The target is a bacterial protein containing a YchJ-like middle NTF2-like domain. Its binding site centers on a helix that presents R64, H67, A68, M71, F72 and Q75, flanked by a loop carrying Y57 and E59 and by strands carrying F100 and L102.

The target sequence is: MNCPCGNSQQSYETCCKKFHEGTPPSTAIELMRSRYSAYALKNADYIMDTTHPKSPYFEKKRTRWKHAILMFCNQNTFNQLEILDYGENWVHFKAYVSDFVLNEKSTFEKINQRWFYLKGELSQKATNPG

The starting design, an 88-residue minibinder, is: DKEVDKILAAIESDGFDAYVERLIKELLPEEDDGDFDEDAILEKVLDKVAKVVNKEFKKRGVSPNKRIKILKKIVDRIVDVFEDFFNQ

Folding the sequences together gives this model.
């Protein structure tokens, strides 16, 4: 079965599983892909653990934060991820979630050799061509 | 929070807290021997509320990260109603 992040048609076991089991992502792209897979697999702990403490999306009450993430994941399907462009600490991508497309530029920060999601949004309906 | 209030009012015009109380009552076992699983009831309440809230999110075009922040506030409110219901 292909990894939810869609990376080169790899299986979850050969792609994102190691990151969910503790191997730190080496790049912002790897972190972003592993977080997308975590949403698709309802791994709320990974989302919380990889969110920067200074992020506007960081929540101090972990149990309630976990419930909110799971409520979101349970109501959506994570169909496809398309990376459009990237730099050292940012990724511009389209995430195909349920019946809409999220076009987002996310930023990341590396602290003590670990990457964290800092800000940006998996947000906004796809812009209409035209 | 104005956005949370608008979403909750769209879900239930007679009061969101009363709606949550009705969901709790619907999920309670008929005979109470004191050993029912409150956490399981809470999770079922959260699931039912998430379905109706998600419809409003889609209607309003709310972004995923904003959805999670709003859901956290809704969870807080549900937990408060839950605690009041069971603790008097």
């Amino acid at each position: 079965m292909n990894c939810p992040c869609g990376n080169s048609q790899q299986s979850y076991e050969t792609c994102c599983k190691k990151f969910h089991e503790g191997t730190p992502p080496s790049t912002a792209i790897e972190l972003m892909r592993s977080r997308y897979s975590a949403y698709a697999l309802k791994n709320a702990d990974y989302i919380m653990d990889t969110t920067h403490p200074k992020s506007p999306y960081f929540e101090k009450k972990r149990t309630r934060w976990k419930h909110a993430i799971l409520m979101f994941c349970n109501q959506n399907t994570f169909n496809q991820l398309e990376i459009l462009d990237y730099g050292e600490n940012w990724v511009h991508f389209k995430a195909y979630v349920s019946d809409f497309v999220l076009n987002e530029k996310s930023t990341f920060e590396k602290i003590n050799q670990r990457w964290f999601y800092l800000k940006g949004e998996l947000s906004q309906k796809a812009t209409n061509p035209g | 929070d104005k956005e949370v209030d608008k979403i909750l009012a769209a879900i239930e015009s007679d009061g969101f807290d009363a709606y949550v109380e009705r969901l709790i009552k619907e999920l309670l076992p008929e005979e109470d021997d004191g050993d029912f699983d409150e956490d399981a009831i809470l999770e079922k309440v959260l699931d039912k509320v998430a379905k109706v809230v998600n419809k409003e999110f889609k209607k309003r075009g709310v972004s995923p990260n904003k959805r999670i922040k709003i859901l956290k506030k809704i969870v807080d409110r549900i937990v408060d109603v839950f605690e009041d219901f069971f603790n008097q």

The binder lays its third and fourth helices against this site. Its I68, L71 and V75 supply a nonpolar face, and its D76 forms a salt bridge with target R64. All structures and binding effects described here are computed predictions rather than measurements. Each trial makes one edit to the running best, initially the starting design, and is compared with it.

Trial 1 changes K to L at position 72, in the binder's fourth helix, where the lysine rests against target E59 and A68. Predicted binding is essentially unchanged, and the starting design remains the running best. The leucine lies against target E59 and R64, apparently an adequate stand-in for the nonpolar stem of lysine in this setting.

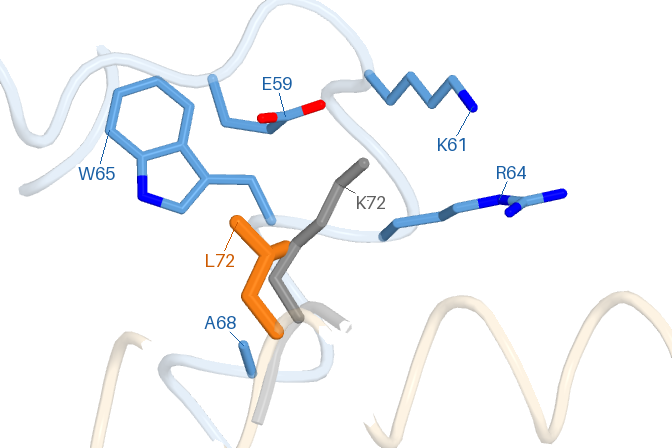
K to L at binder position 72 with target E59, R64 and A68, showing the old side chain in gray, the new one in orange and target residues in blue. In every panel, a dashed line is a polar contact in that particular model; some don't hold up in repeat predictions, and the text doesn't count them.

Trial 2 changes N to S at position 65, near the start of the fourth helix, where the asparagine touches target Y57. Predicted affinity falls. Serine makes no steady contact with the target, probably because it is too short to reach the tyrosine ring.

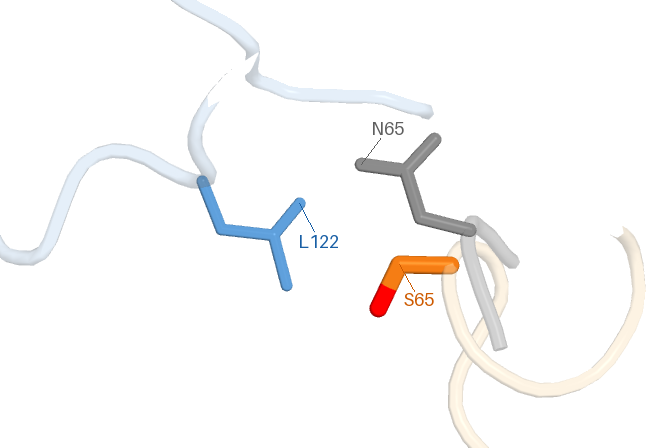
N to S at binder position 65 with target L122, the old binder overlaid on the new pose.

Trial 3 replaces the same neighbor of target Y57 with a larger residue, N to Y at position 65. Predicted binding is about the same, so the asparagine stays. The new ring still meets target Y57, suggesting that there is room for a flat side chain with a polar tip, though no evident advantage.

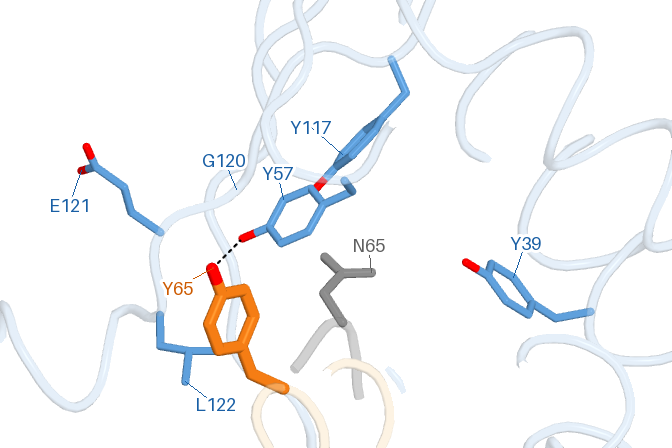
N to Y at binder position 65 with target Y39, Y57, Y117 and L122.

In trial 4 the edit is K to N at position 51, a third-helix residue that leans on target Q75. The variant is inferior by the score. Asparagine forms a hydrogen bond to that glutamine, but an exposed hydrogen bond competes with water and may be worth less than the packing of the longer lysine.

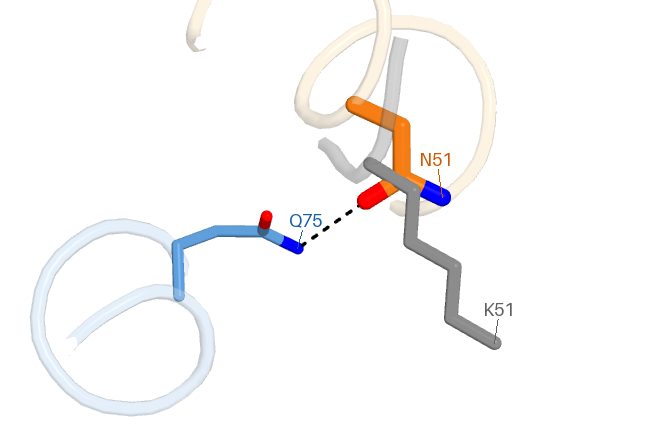
K to N at binder position 51 with target Q75.

Trial 5 changes D to A at position 76, the fourth-helix aspartate paired with target R64. By the model, this design is less likely to bind, and it cannot be placed on the target with confidence. Alanine has no charge to offer the arginine, so the salt bridge plausibly helps to locate the binder.

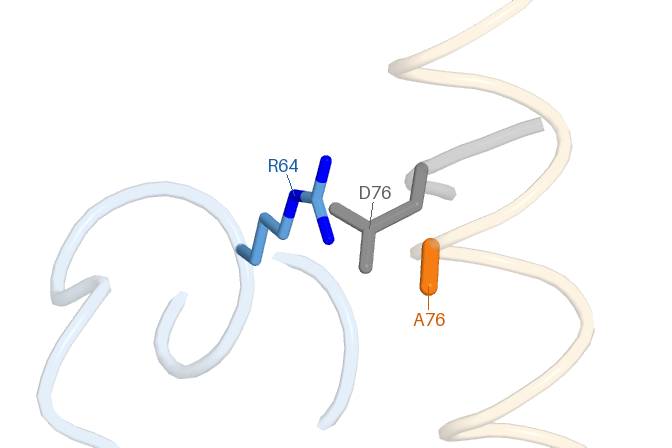
D to A at binder position 76 with target R64.

Trial 6 changes A to L at position 50, where the third helix meets target M71 and Q75. Predicted affinity falls sharply, and no reliable binding arrangement emerges. A space that suits a methyl group probably cannot take leucine without forcing the helices apart.

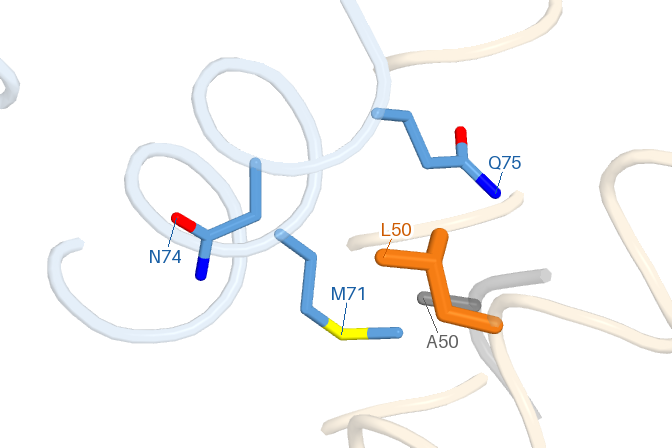
A to L at binder position 50 with target M71, N74 and Q75.

Trial 7 changes K to N at position 58, a third-helix residue that only grazes target D99. Predicted binding is improved, and this variant becomes the running best. The asparagine settles against target F100, and binder I68 gains a contact with target A68. A shorter, uncharged side chain at this edge may let the binder seat more closely.

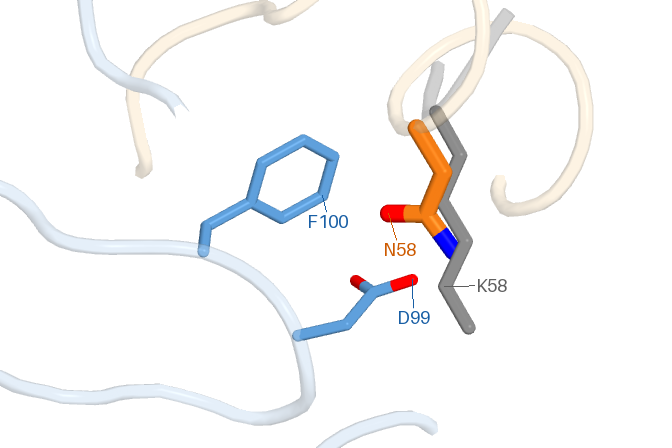
K to N at binder position 58 with target D99 and F100.

Trial 8, with N58 now in place, changes I to V at position 68. This fourth-helix isoleucine sits among target Y39, A68, I69 and F72. The edit is computed to be unfavorable. Valine keeps the contacts along the target's helix but no longer reaches Y39, so the missing carbon probably leaves a nonpolar hollow underfilled.

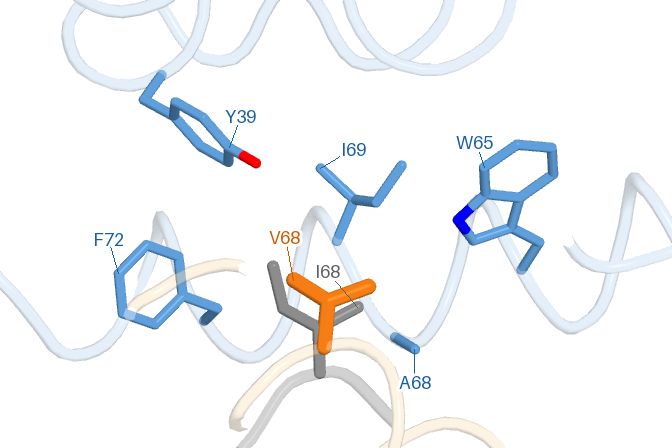
I to V at binder position 68 with target Y39, A68, I69 and F72.

Trial 9 changes D to E at position 76, lengthening the acid that pairs with target R64. Predicted binding is greatly reduced. Glutamate touches the arginine but forms no salt bridge. Charge alone seems insufficient, since the extra methylene presumably carries the carboxylate out of position.

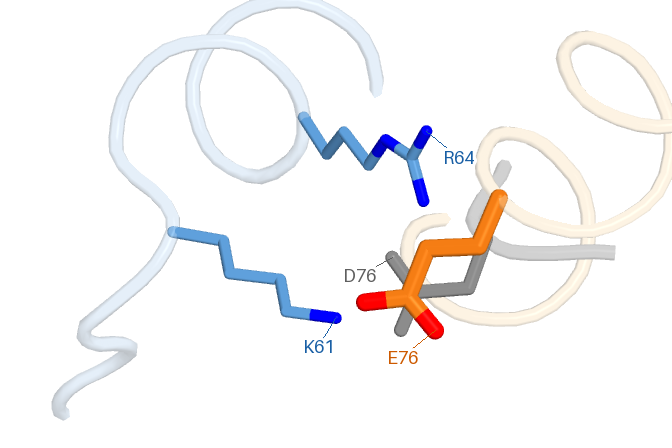
D to E at binder position 76 with target K61 and R64.

Trial 10 returns to A to L at position 50, this time alongside N58, with the alanine still against target M71 and Q75. The variant is far inferior by the score. Again the model finds no dependable placement, consistent with crowding that the change at position 58 does not relieve.

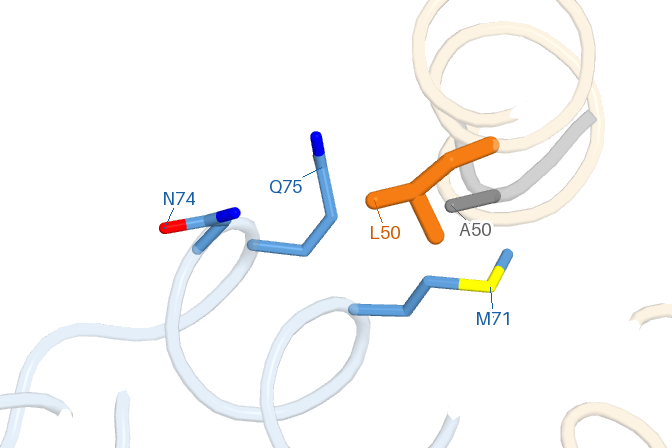
A to L at binder position 50 with target M71, N74 and Q75.

Trial 11 changes N to D at position 58, where the asparagine lies against target F100. Predicted affinity rises, and the D58 design is the new running best. The aspartate hardly touches F100, so direct contacts do not explain the gain. The progression from positive to neutral to negative hints at a broader electrostatic effect, although the nearby target D99 is itself acidic.

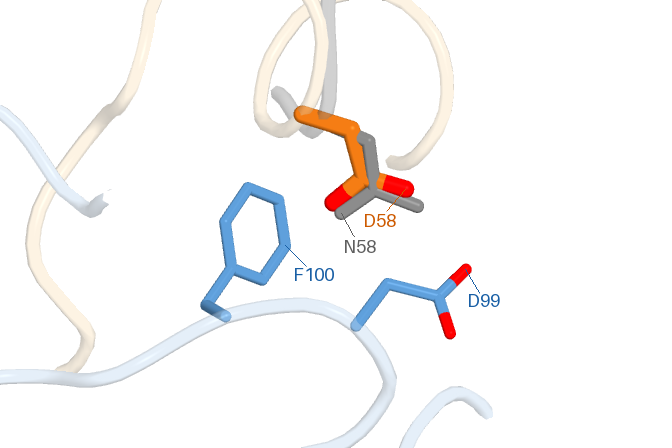
N to D at binder position 58 with target D99 and F100.

Trial 12, made on the D58 design, changes A to G at position 50, removing the methyl group that meets target M71 and Q75. The edit is computed to be strongly unfavorable. Glycine only brushes those residues, and binder I68 loses touch with target A68 and I69, while binder D80 gains a salt bridge to target R64. Glycine likely leaves a gap and loosens the helix. Taken with the leucine results, this suggests a space closely matched to alanine.

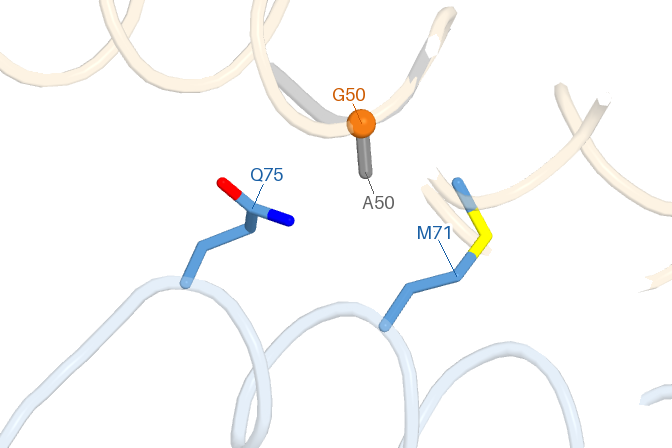
A to G at binder position 50 with target M71 and Q75.

Trial 13 revisits K to L at position 72. In the running best, this lysine lies against target E59 and R64 and forms a salt bridge with E59. Predicted affinity falls steeply. Leucine touches target E59, R64 and A68 but cannot pair with a charge. Binder N65 also loses a hydrogen bond to target Y117, and binder I68 slips from target A68 and I69, despite new contacts from binder K69 and D80. The lysine had no salt bridge to lose in trial 1, which may explain why the same edit has different consequences in the two designs.

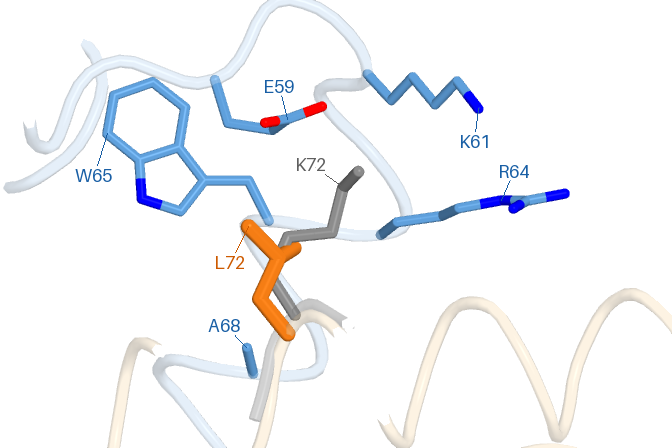
K to L at binder position 72 with target E59, R64 and A68.

Trial 14 changes K to D at position 66, a fourth-helix residue in glancing contact with target Y57. Predicted binding is reduced. The aspartate has no lasting target contact, and although binder K69 comes to rest on target Y57, binder I68 again parts from target A68 and I69. The cause is probably indirect, and the result shows that added negative charge is not favored everywhere.

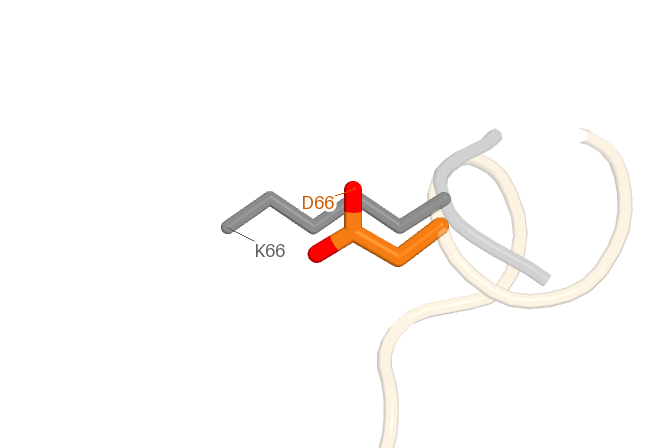
K to D at binder position 66, with no target residue close enough to be drawn.

Trial 15 changes N to I at position 65. In the running best, the asparagine nestles against target Y57 and Y117 and hydrogen-bonds to Y117. The model finds the variant much less likely to bind and gives it no trustworthy position on the target. Isoleucine cannot make the hydrogen bond, and its branch close to the backbone may fit poorly beside the rings.

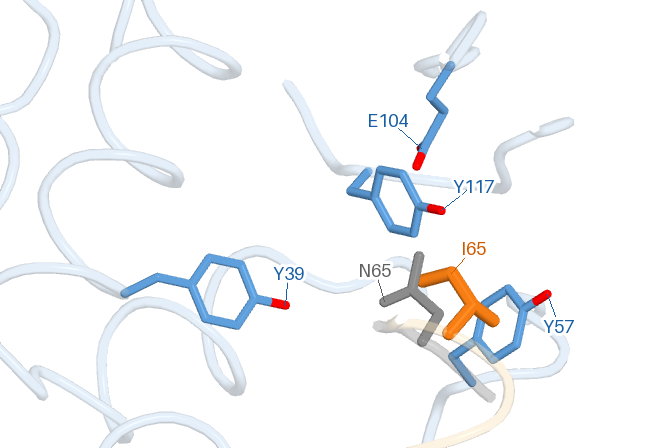
N to I at binder position 65 with target Y39, Y57, E104 and Y117, the variant overlaid on the earlier design's pose.

Trial 16 changes P to A at position 64, at the head of the fourth helix, where the proline fits against target F72 and L102. Predicted binding is markedly reduced. Alanine keeps only the F72 contact. Binder K51 leaves target Q75, binder I68 leaves target I69, and binder K69 loses its hydrogen bond to the backbone of target P56, while the bridge from binder D80 to target R64 reappears. The proline ring probably both fills a nonpolar patch and steadies the start of the helix.

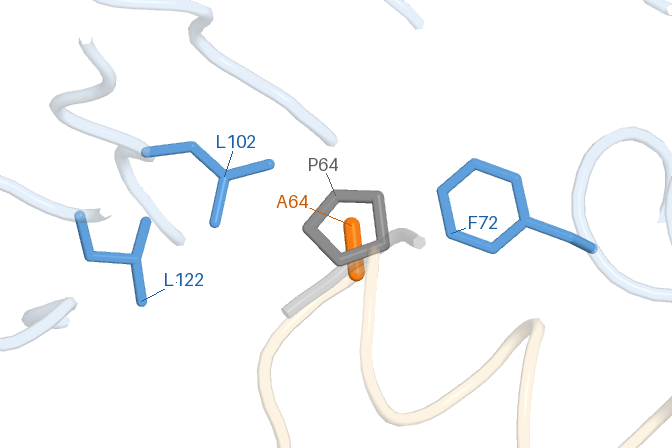
P to A at binder position 64 with target F72, L102 and L122.

Trial 17 changes N to L at position 65, again replacing the amide that touches target Y57 and bonds to target Y117. A large fall in predicted affinity follows. Leucine retains Y57 but loses Y117, binder K51 separates from target Q75, and binder D80 pairs with target R64. Across the variants at this position, both reach and polarity seem to matter: serine is too short, leucine and isoleucine lack a polar group, and tyrosine, tolerated in the starting design, has both qualities.

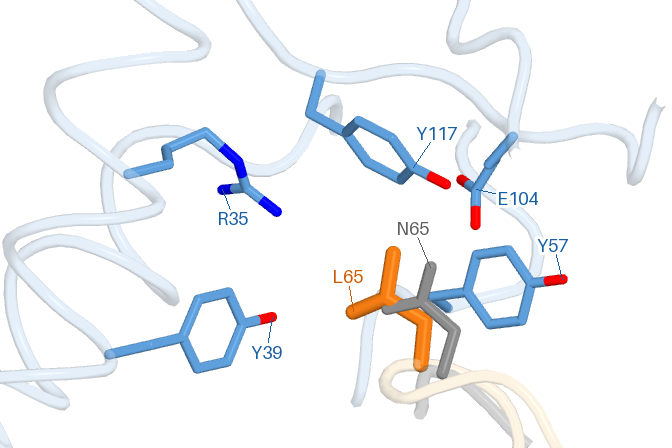
N to L at binder position 65 with target Y39, Y57, E104 and Y117.

Trial 18 changes L to F at position 46, where the third helix covers target H67 and M71. The result is inferior by the score. Phenylalanine keeps both contacts, and binder K69 gains one with target Y57, but binder K51 and I68 lose their hold on target Q75 and on target A68 and I69, respectively. The larger, stiffer side chain may nudge the binder out of its best fit.

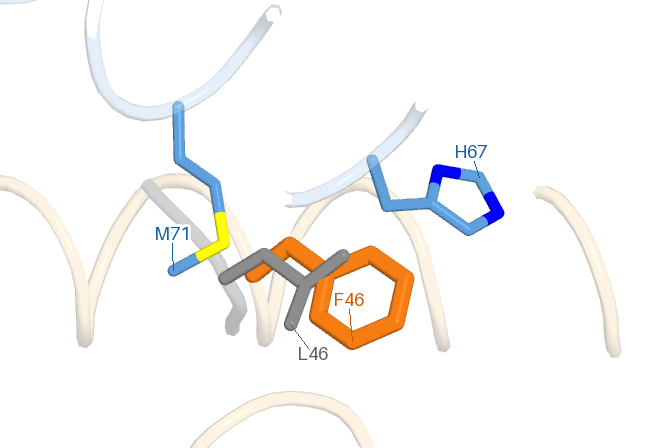
L to F at binder position 46 with target H67 and M71.

Trial 19 changes D to N at position 76, keeping the shape of the partner of target R64 while removing its charge. The edit is computed to be highly unfavorable. Asparagine scarcely reaches the arginine, and the binder shifts, with its D80 and E83 forming salt bridges to R64 instead. Binder K51, P64 and N65 lose their links to target Q75, L102 and Y117, respectively. The arginine appears to find other acids at the expense of the wider interface.

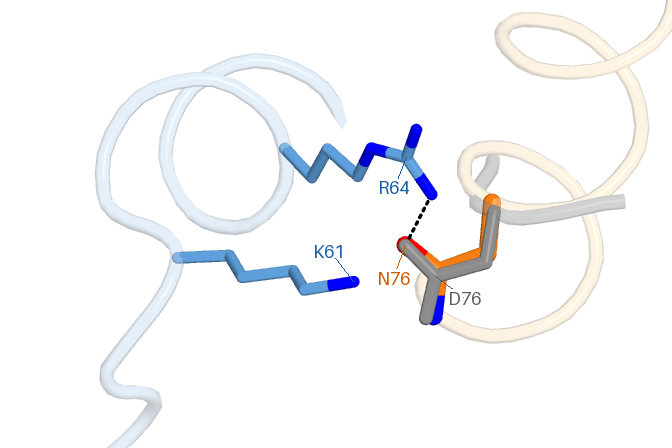
D to N at binder position 76 with target K61 and R64.

The best design overall is that of trial 11. It differs from the start only by K to D at position 58, reached through asparagine, yet its predicted binding is greatly improved and its interface is modelled with confidence.

The final sequence is: DKEVDKILAAIESDGFDAYVERLIKELLPEEDDGDFDEDAILEKVLDKVAKVVNKEFDKRGVSPNKRIKILKKIVDRIVDVFEDFFNQ

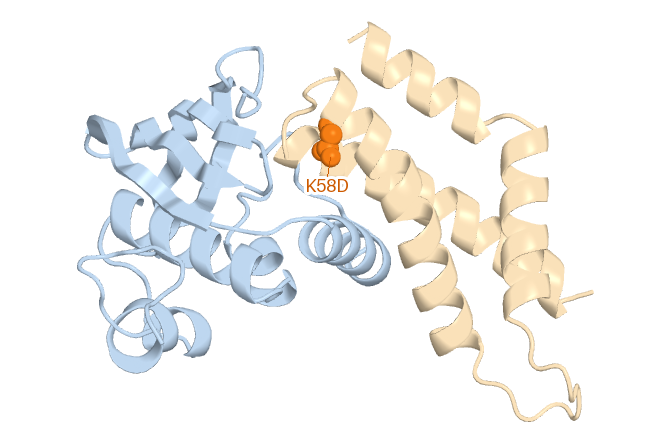
The final complex, with the target in pale blue, the binder in pale orange and the side chain that differs from the start as orange spheres.

For this target, the predictions favor a closely fitted nonpolar center. Binder position 68 needs the full reach of isoleucine toward target Y39 and F72, position 64 a proline against target F72 and L102, and position 50 an alanine against target M71 and Q75. Leucine is preferred to phenylalanine at position 46. Binder R67, L71, V75 and V79 also line the interface, though their preferences are untested.

Around that center, the predictions favor precisely placed polar groups: aspartate at binder position 76 for target R64, lysine at 72 for target E59, and asparagine at 65 for target Y117. Lysine is preferred to the alternatives tried at 51 and 66, while aspartate is best at 58 despite little direct contact. The changes to avoid are enlarging or removing the side chain at 50, trimming those at 64 and 68, putting aliphatic residues in place of the polar partners, and altering either the length or the charge of D76. A new contact is not enough in itself, since the salt bridge from binder D80 to target R64 arises only in designs predicted to bind much more weakly.